Client: The target is a GCN5-related N-acetyltransferase from Eubacteriales, possibly just one domain of it.

Target sequence: MITGYYISKDKSKLQMDMVKDLLKQTYWAADRPEETIIKSIQNSMCYGIFENNGTQVGFARIITDYATTYYLCDVIIDKKHRANGLGKALIEFVTNDVDLKNLRGLLLTKDAHGLYKQYGFEREREKFMQKPILL

Starting minibinder: RRVNPFSPEAFRDDVYPIVASADELDAARRAAAEVDAEVVLPTGRTPEARAALDYARRAGLEVVGNVIRLRR

Computed backbone of the complex, before any changes:
Amino acid sequence: MITGYYISKDKSKLQMDMVKDLLKQTYWAADRPEETIIKSIQNSMCYGIFENNGTQVGFARIITDYATTYYLCDVIIDKKHRANGLGKALIEFVTNDVDLKNLRGLLLTKDAHGLYKQYGFEREREKFMQKPILL
Amino acid sequence: RRVNPFSPEAFRDDVYPIVASADELDAARRAAAEVDAEVVLPTGRTPEARAALDYARRAGLEVVGNVIRLRR
Repeated sequence: MITGYYISKDKSKLQMDMVKDLLKQTYWAADRPEETIIKSIQNSMCYGIFENNGTQVGFARIITDYATTYYLCDVIIDKKHRANGLGKALIEFVTNDVDLKNLRGLLLTKDAHGLYKQYGFEREREKFMQKPILL
Repeated sequence: RRVNPFSPEAFRDDVYPIVASADELDAARRAAAEVDAEVVLPTGRTPEARAALDYARRAGLEVVGNVIRLRR
């Protein structure tokens, strides 16, 4: 029998201990303080991927005004559940979301350009500027 | 605690299964018929899940990439 998964946008289903563990698996958020994680979730759309037993195995976060633009970030699938197509399923669910599908989508990626190109993202090199966090 | 993601209650509770078979798609279609909203379902990547996606196309369901839309 195939173990099933589901996606939800209901933030009350997020498991904080699992979100922390998932973020620890990333290079960009491994040391993010719990208070910062909580505040970011409170001010964002969030997606969770869960096993049918309710265990959270994936996460994604969207910063948006619901009108013009969204920023996709913190996309992570638990390493024990990778290679099952969950990352692609999550991105497809996000980019087809009725609240987002007609907005300009933005993201940063180190090495997944080919993945996001499949969903209509284009590499932009001329207009991007960022202000780094000061240590 | 088990969650049945192929139920009207699940869809009303913002639970959307990743469809892995034609049987699961049929269960989702029955549940979606009881909900007054569009249900959007991603699909898995196994041969059984791809067969479900092909079945959805033949049945006239709206399919965008690997996402199936029900009830709209």

Consultant: Every structure and outcome we discuss is a model's prediction, and none is an experimental measurement.

Client: The first round is P42I. The binder's Pro42 sits in its first strand, against the target's Ala89 and Phe93. Should we expect a gain-of-binding variant?

Consultant: No, it is predicted to lose binding. Isoleucine keeps Ala89 but leaves Phe93, and the binder's Arg45 and Asn66 lose their salt bridge and hydrogen bond to the target's Glu92. Proline's compact ring probably seats this region better against the target helix. We keep the starting sequence as the working design.

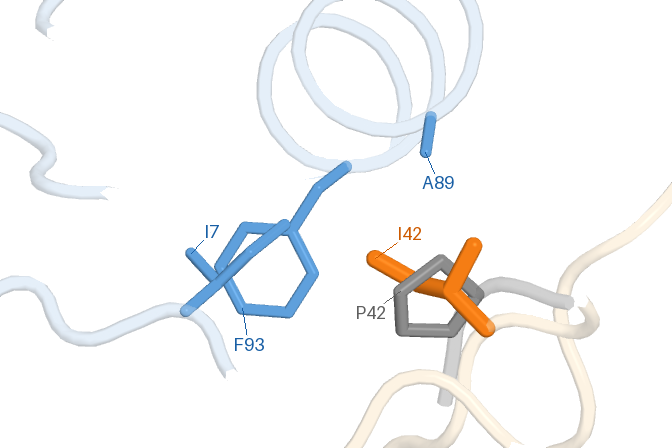
P42I near the target's Ile7, Ala89 and Phe93, with the old side chain gray, the new one orange and target residues blue. Dashes in these pictures mark polar contacts in a single prediction; some don't hold up in repeat predictions, and the text doesn't count them.

Client: Say we engineer R45M into the binder. Arg45, in a loop, lies against the target's Lys88 and forms a salt bridge with Glu92. Is the prediction gain, loss, or no real change?

Consultant: No real change, so Arg45 stays. Methionine gives up the salt bridge but touches the target's Gly85 and Lys88. Packing by a long side chain may make up for the missing charge pair.

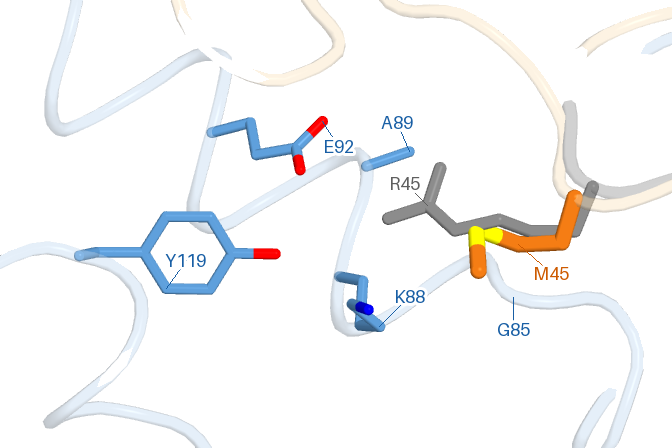
R45M with the target's Gly85, Lys88, Glu92 and Tyr119.

Client: The binder's loop residue Val15 rests on the target's Tyr6 and Lys13. Would the V15N variant lose grip in the model?

Consultant: Yes, its predicted grip loosens, and we drop the swap. Asparagine still touches Tyr6 and now hydrogen-bonds to Lys13. A polar amide is likely a poorer partner for the aromatic ring than valine, and the new bond doesn't seem to compensate.

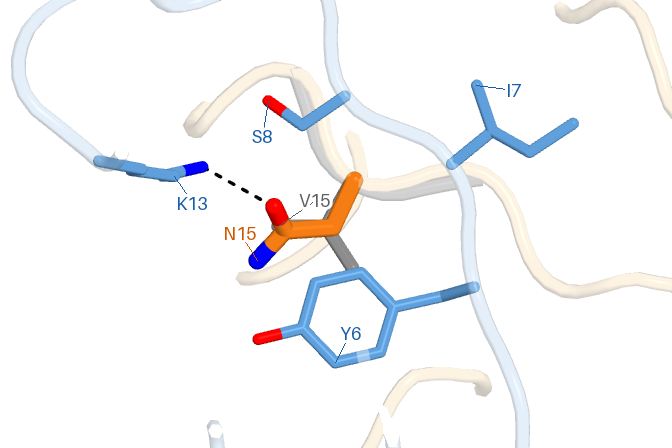
V15N beside the target's Tyr6 and Lys13.

Client: Val64, in a binder loop, only grazes the target's Asn96. Is the predicted effect of V64Y on affinity positive, negative, or null?

Consultant: Essentially null. Tyrosine also just brushes Asn96, so the larger ring apparently finds little to hold at this edge of the interface. Val64 remains.

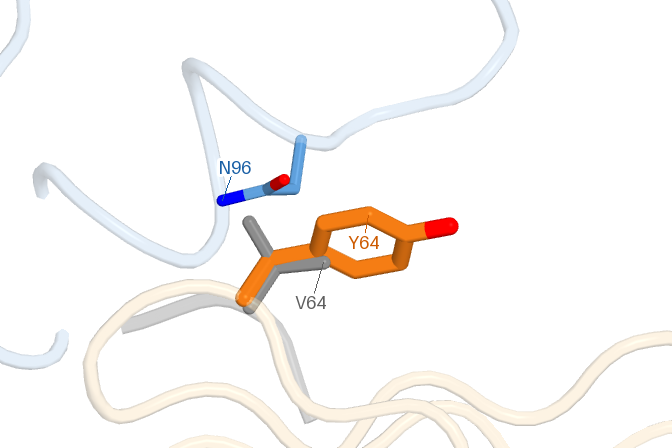
V64Y near the target's Asn96.

Client: The binder's loop residue Tyr16 pairs backbone to backbone with the target's Ile7 and leans on Phe93. Should Y16L be considered a predicted gain of binding?

Consultant: No, the predicted loss is large, and we keep tyrosine. The variant cannot be placed on the target with confidence, so there are no new contacts to read. Leucine is hydrophobic, but it may lack the reach and flat surface needed against Phe93.

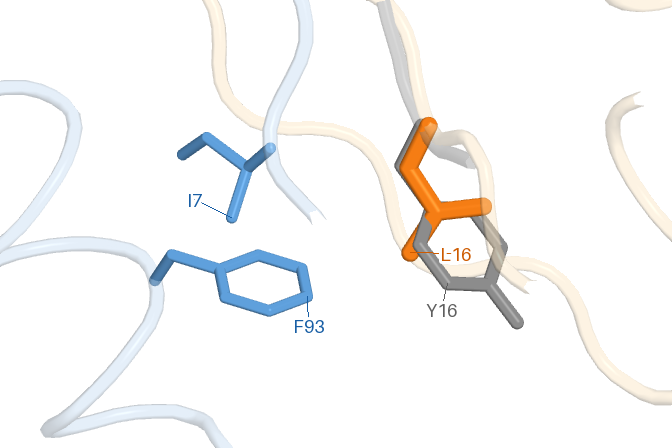
Y16L with the target's Ile7 and Phe93.

Client: Say we introduce D14Y. The binder's loop residue Asp14 hydrogen-bonds to the target's Ser8 and to the backbone of Lys9 and Asp10, and also packs against Lys9. What does the model expect: gain, loss, or no real change?

Consultant: A heavy loss, with no reliable bound structure, so Asp14 stays. A short carboxylate is well suited to accepting hydrogen bonds from a serine hydroxyl and the backbone of a turn. Tyrosine presumably cannot reproduce that arrangement and may crowd it.

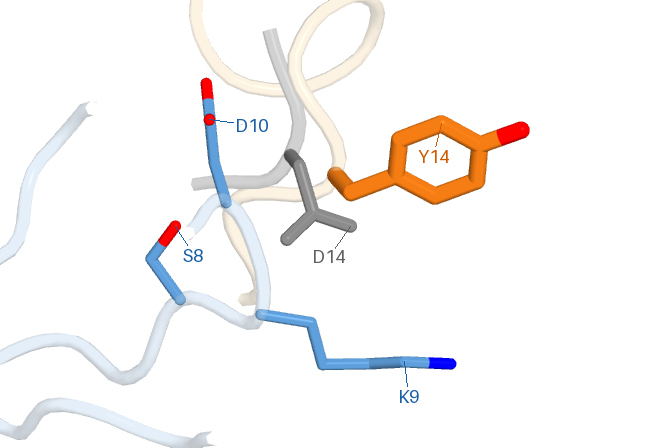
D14Y by the target's Ser8, Lys9 and Asp10.

Client: Back to the binder's Tyr16, with its backbone bond to the target's Ile7 and its ring on Phe93. Would Y16P be expected to loosen the grip?

Consultant: Yes, severely. The model no longer settles on a binding position, and we discard the swap. Proline removes the aromatic ring and has no backbone NH, so it could disrupt the pairing with Ile7 as well.

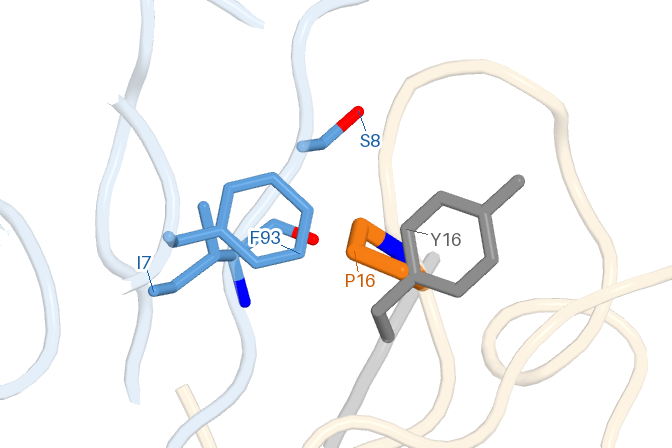
Y16P overlaid on the working design's pose, with the target's Ile7, Ser8 and Phe93.

Client: Ile18, in the same binder loop, makes a backbone pairing with the target's Tyr5 and nestles against Tyr5, Ile7 and Ala89. Is the computed effect of I18R positive, negative, or null?

Consultant: Strongly negative, leaving no trustworthy complex. Those neighbours form a largely nonpolar patch between a strand and a helix, where a long, charged arginine is probably hard to accommodate. Ile18 stays.

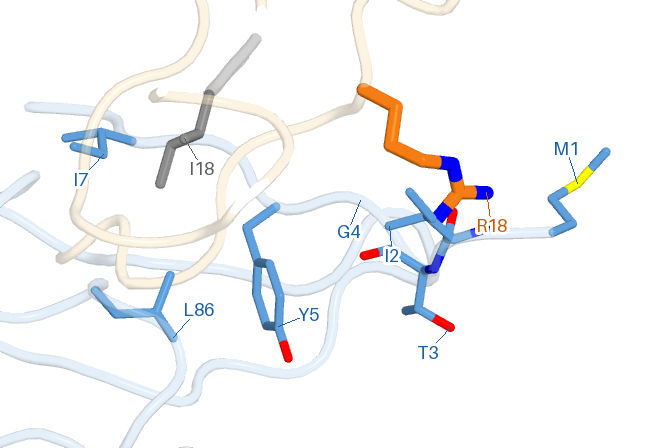
I18R laid onto the working design's pose, with target residues including Tyr5, Ile7 and Leu86.

Client: This round is Y16K, again replacing the tyrosine that contacts the target's Ile7 and Phe93. Is it predicted to gain binding?

Consultant: No, predicted binding falls sharply and the placement becomes uncertain, so we leave it out. Lysine has length, but it is flexible and charged. Like leucine and proline, it offers Phe93 no aromatic ring, which may be the shared problem.

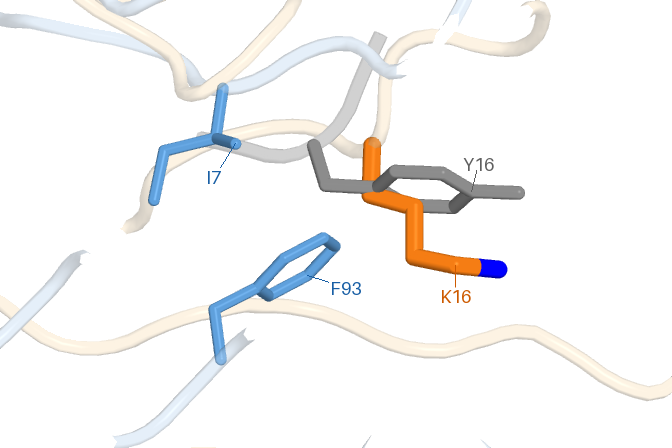
Y16K superimposed on the working design's pose, with the target's Ile7 and Phe93.

Client: Say we make I18N, where the binder's isoleucine lies on the target's Tyr5, Ile7 and Ala89. Predicted gain, loss, or no real change?

Consultant: A large loss, again without a dependable bound structure, and isoleucine stays. Asparagine is uncharged and close to isoleucine in size. Taken with arginine, that suggests the patch needs a nonpolar side chain.

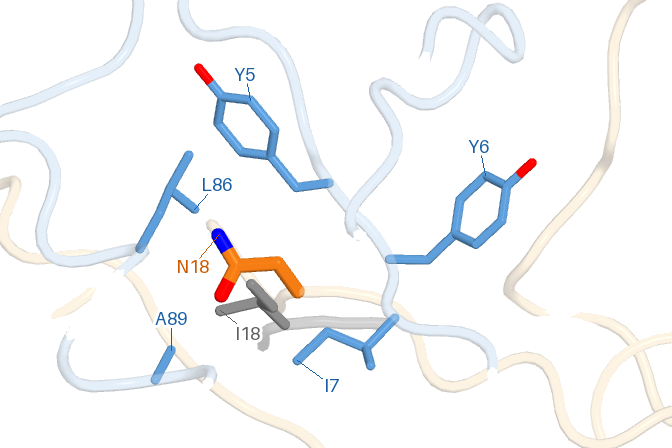
I18N among the target's Tyr5, Ile7, Leu86 and Ala89.

Client: If V15Y replaced the binder's valine against the target's Tyr6 and Lys13, would the modelled grip weaken?

Consultant: Yes, greatly, and the model cannot position the variant with confidence. We keep valine. Tyrosine may be too bulky here, and the asparagine result hints that polarity is also unwelcome.

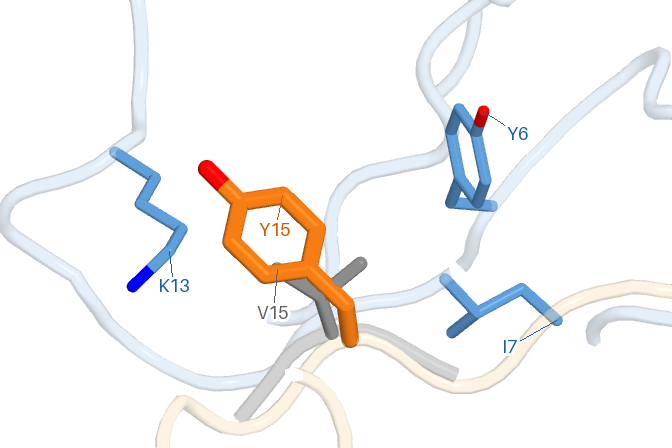
V15Y alongside the target's Tyr6, Ile7 and Lys13.

Client: Arg1, at the binder's flexible start, makes only glancing contact with the target's Asn53. Is R1P predicted to be positive, negative, or null for affinity?

Consultant: Positive, and Pro1 joins the working design. Proline only skims the target's Asn52 and Asn53, so the contacts don't explain the improvement.

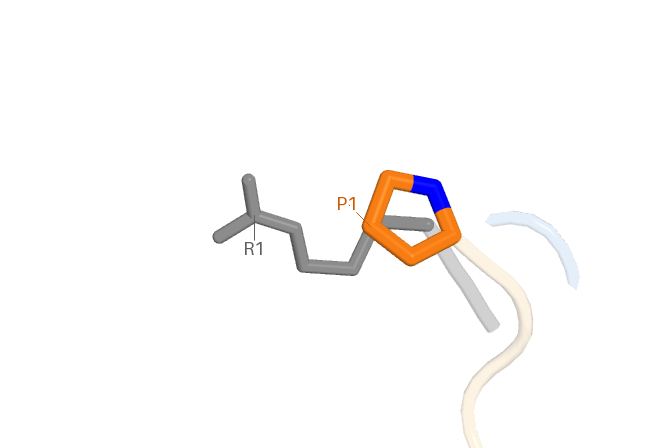
R1P on the binder, with no target residue close enough to be drawn.

Client: In this working design, Arg45 packs on the target's Lys88 despite their like charges, forms a salt bridge with Glu92 and hydrogen-bonds to Tyr119. Should R45K count as a predicted gain of binding?

Consultant: No, it is expected to lose binding, so arginine stays. Lysine touches only the target's Gly85, although the binder's Val40 now reaches Phe93. Methionine, tried before Pro1 came in, also lacked the salt bridge but kept its contact with Lys88. Lysine may suffer because it gives up both.

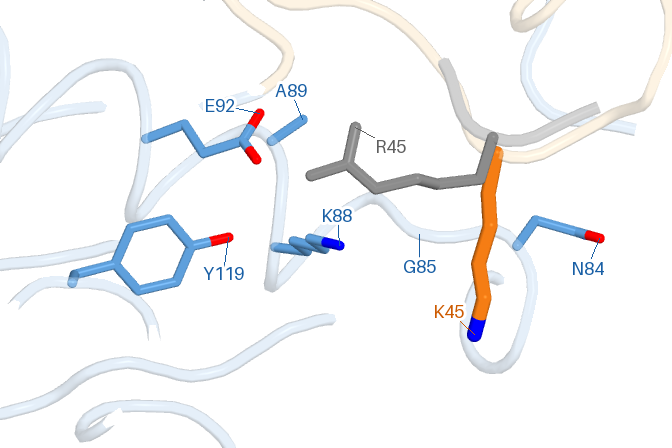
R45K with the target's Gly85, Lys88, Glu92 and Tyr119.

Client: Say we put in V40I. Val40, in the binder's first strand, is only just in touch with the target's Phe93. Is the prediction gain, loss, or no real change?

Consultant: Loss, and we keep Val40. Isoleucine does pack against Phe93, which would normally look helpful, so the contacts leave this result unexplained.

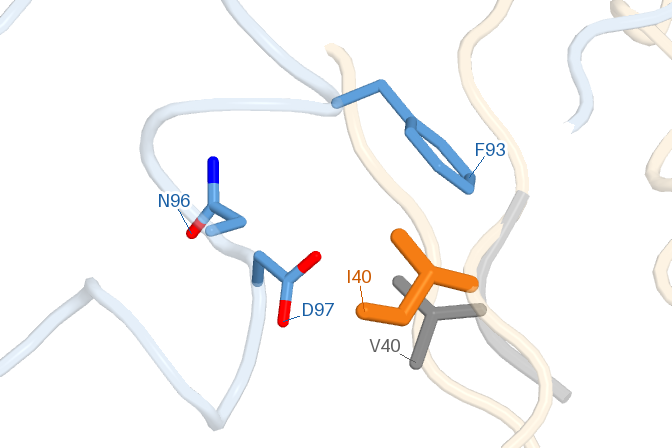
V40I near the target's Phe93, Asn96 and Asp97.

Client: Val67, in the binder's second strand, rests against the target's Glu92 and Asn96. Would V67E be expected to lose grip?

Consultant: No, its predicted grip tightens, and Glu67 enters the working design alongside Pro1. Glutamate packs along the target's Glu92, Phe93 and Asn96, and hydrogen-bonds to Asn96 and the Phe93 backbone. Those bonds plausibly outweigh the nearby negative charge of Glu92.

Other contacts shift too. The binder's Pro5 meets the target's Tyr6, Val40 settles on Phe93, and Pro42 trades Ala89 for Ile7. The like-charge encounters of binder Arg45 with target Lys88 and binder Arg69 with target Lys101 disappear. Some of the benefit may come from this reseating.

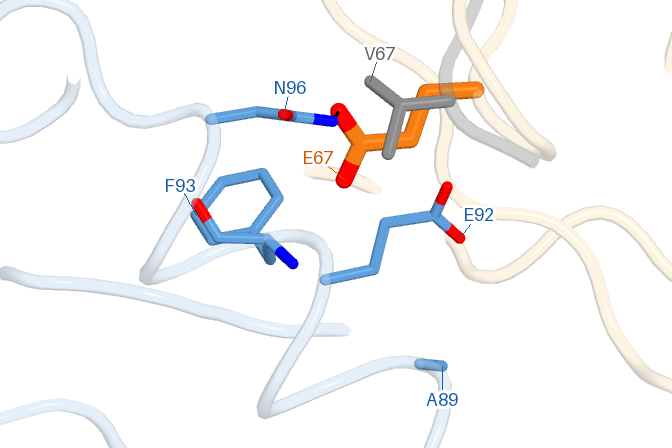
V67E with the target's Glu92, Phe93 and Asn96.

Client: The binder's Val40 now lies against the target's Phe93. On this background, is the computed effect of V40I positive, negative, or null?

Consultant: About null, so valine stays. Isoleucine touches the same ring and seems to add nothing useful. The same swap lowered predicted binding before Glu67 arrived, a reminder that an outcome can depend on the surrounding design.

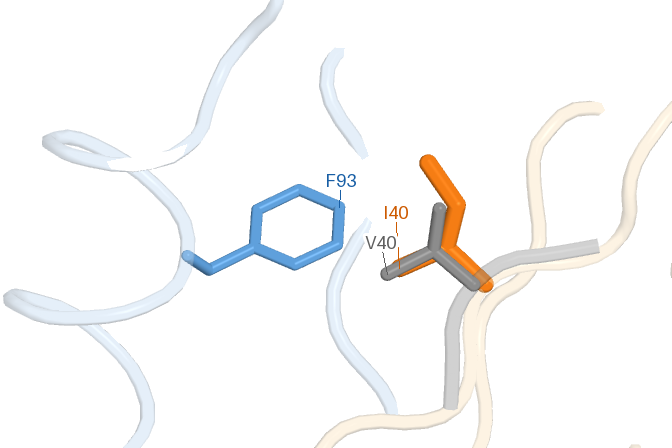
V40I beside the target's Phe93.

Client: Next is Y16F, at the binder tyrosine that pairs with the target's Ile7 backbone and sits on Phe93. Should we expect a gain of binding?

Consultant: No, predicted binding is neutral, and we retain Tyr16. Phenylalanine preserves both interactions. Set against leucine, proline and lysine, this suggests that the aromatic ring matters and the hydroxyl is dispensable.

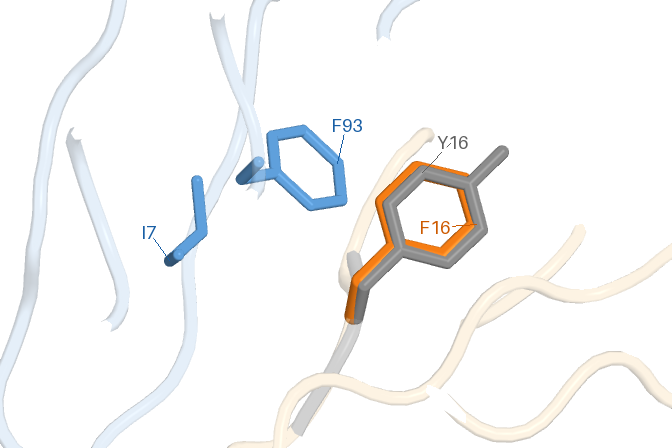
Y16F against the target's Ile7 and Phe93.

Client: Say we engineer V15D. The binder's Val15 now packs only on the target's Tyr6. Predicted gain, loss, or no real change?

Consultant: A large loss, with no convincing bound structure, so Val15 stays. The target's Lys13 might look like a partner for aspartate, but placing a charge against Tyr6 is probably costly. All the swaps here fit a preference for a small nonpolar side chain.

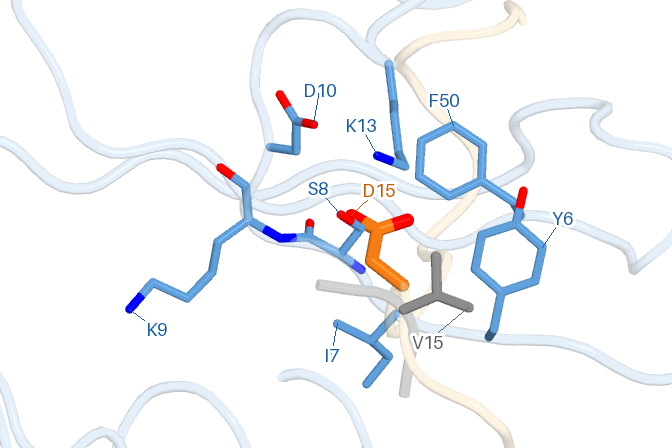
V15D laid onto the working design's pose, with target residues including Tyr6, Asp10 and Lys13.

Client: Which design comes out best overall?

Consultant: The one carrying R1P and V67E. It is predicted to bind far better than the start, with a confidently modelled interface.

Final sequence: PRVNPFSPEAFRDDVYPIVASADELDAARRAAAEVDAEVVLPTGRTPEARAALDYARRAGLEVVGNEIRLRR

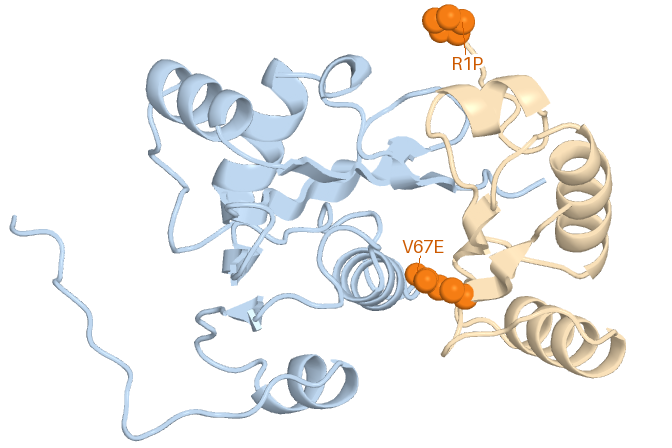
The whole final complex, with the target pale blue, the binder pale orange and the changed side chains Pro1 and Glu67 as orange spheres.

Client: So what does this target want from a binder?

Consultant: The predictions favor a binder loop that pairs its backbone with the target strand at Tyr5 and Ile7. That loop needs aspartate at 14 for the target's Ser8 to Asp10 turn, a small nonpolar residue such as valine at 15 for Tyr6, an aromatic ring at 16 for Phe93, and a hydrophobic residue such as isoleucine at 18 for Tyr5 and Ile7.

Along the target helix, they favor a compact proline at binder position 42 and valine at 40 by Phe93, arginine or methionine at 45 against Lys88, and glutamate at 67 bonding to Asn96 and the Phe93 backbone. Proline at 1 is also preferred, for unclear reasons.

They argue against tyrosine at 14 or 15, polar or charged residues at 15 or 18, losing the ring at 16, isoleucine at 42 and lysine at 45. Extra bulk at 40 or 64 brings no predicted benefit.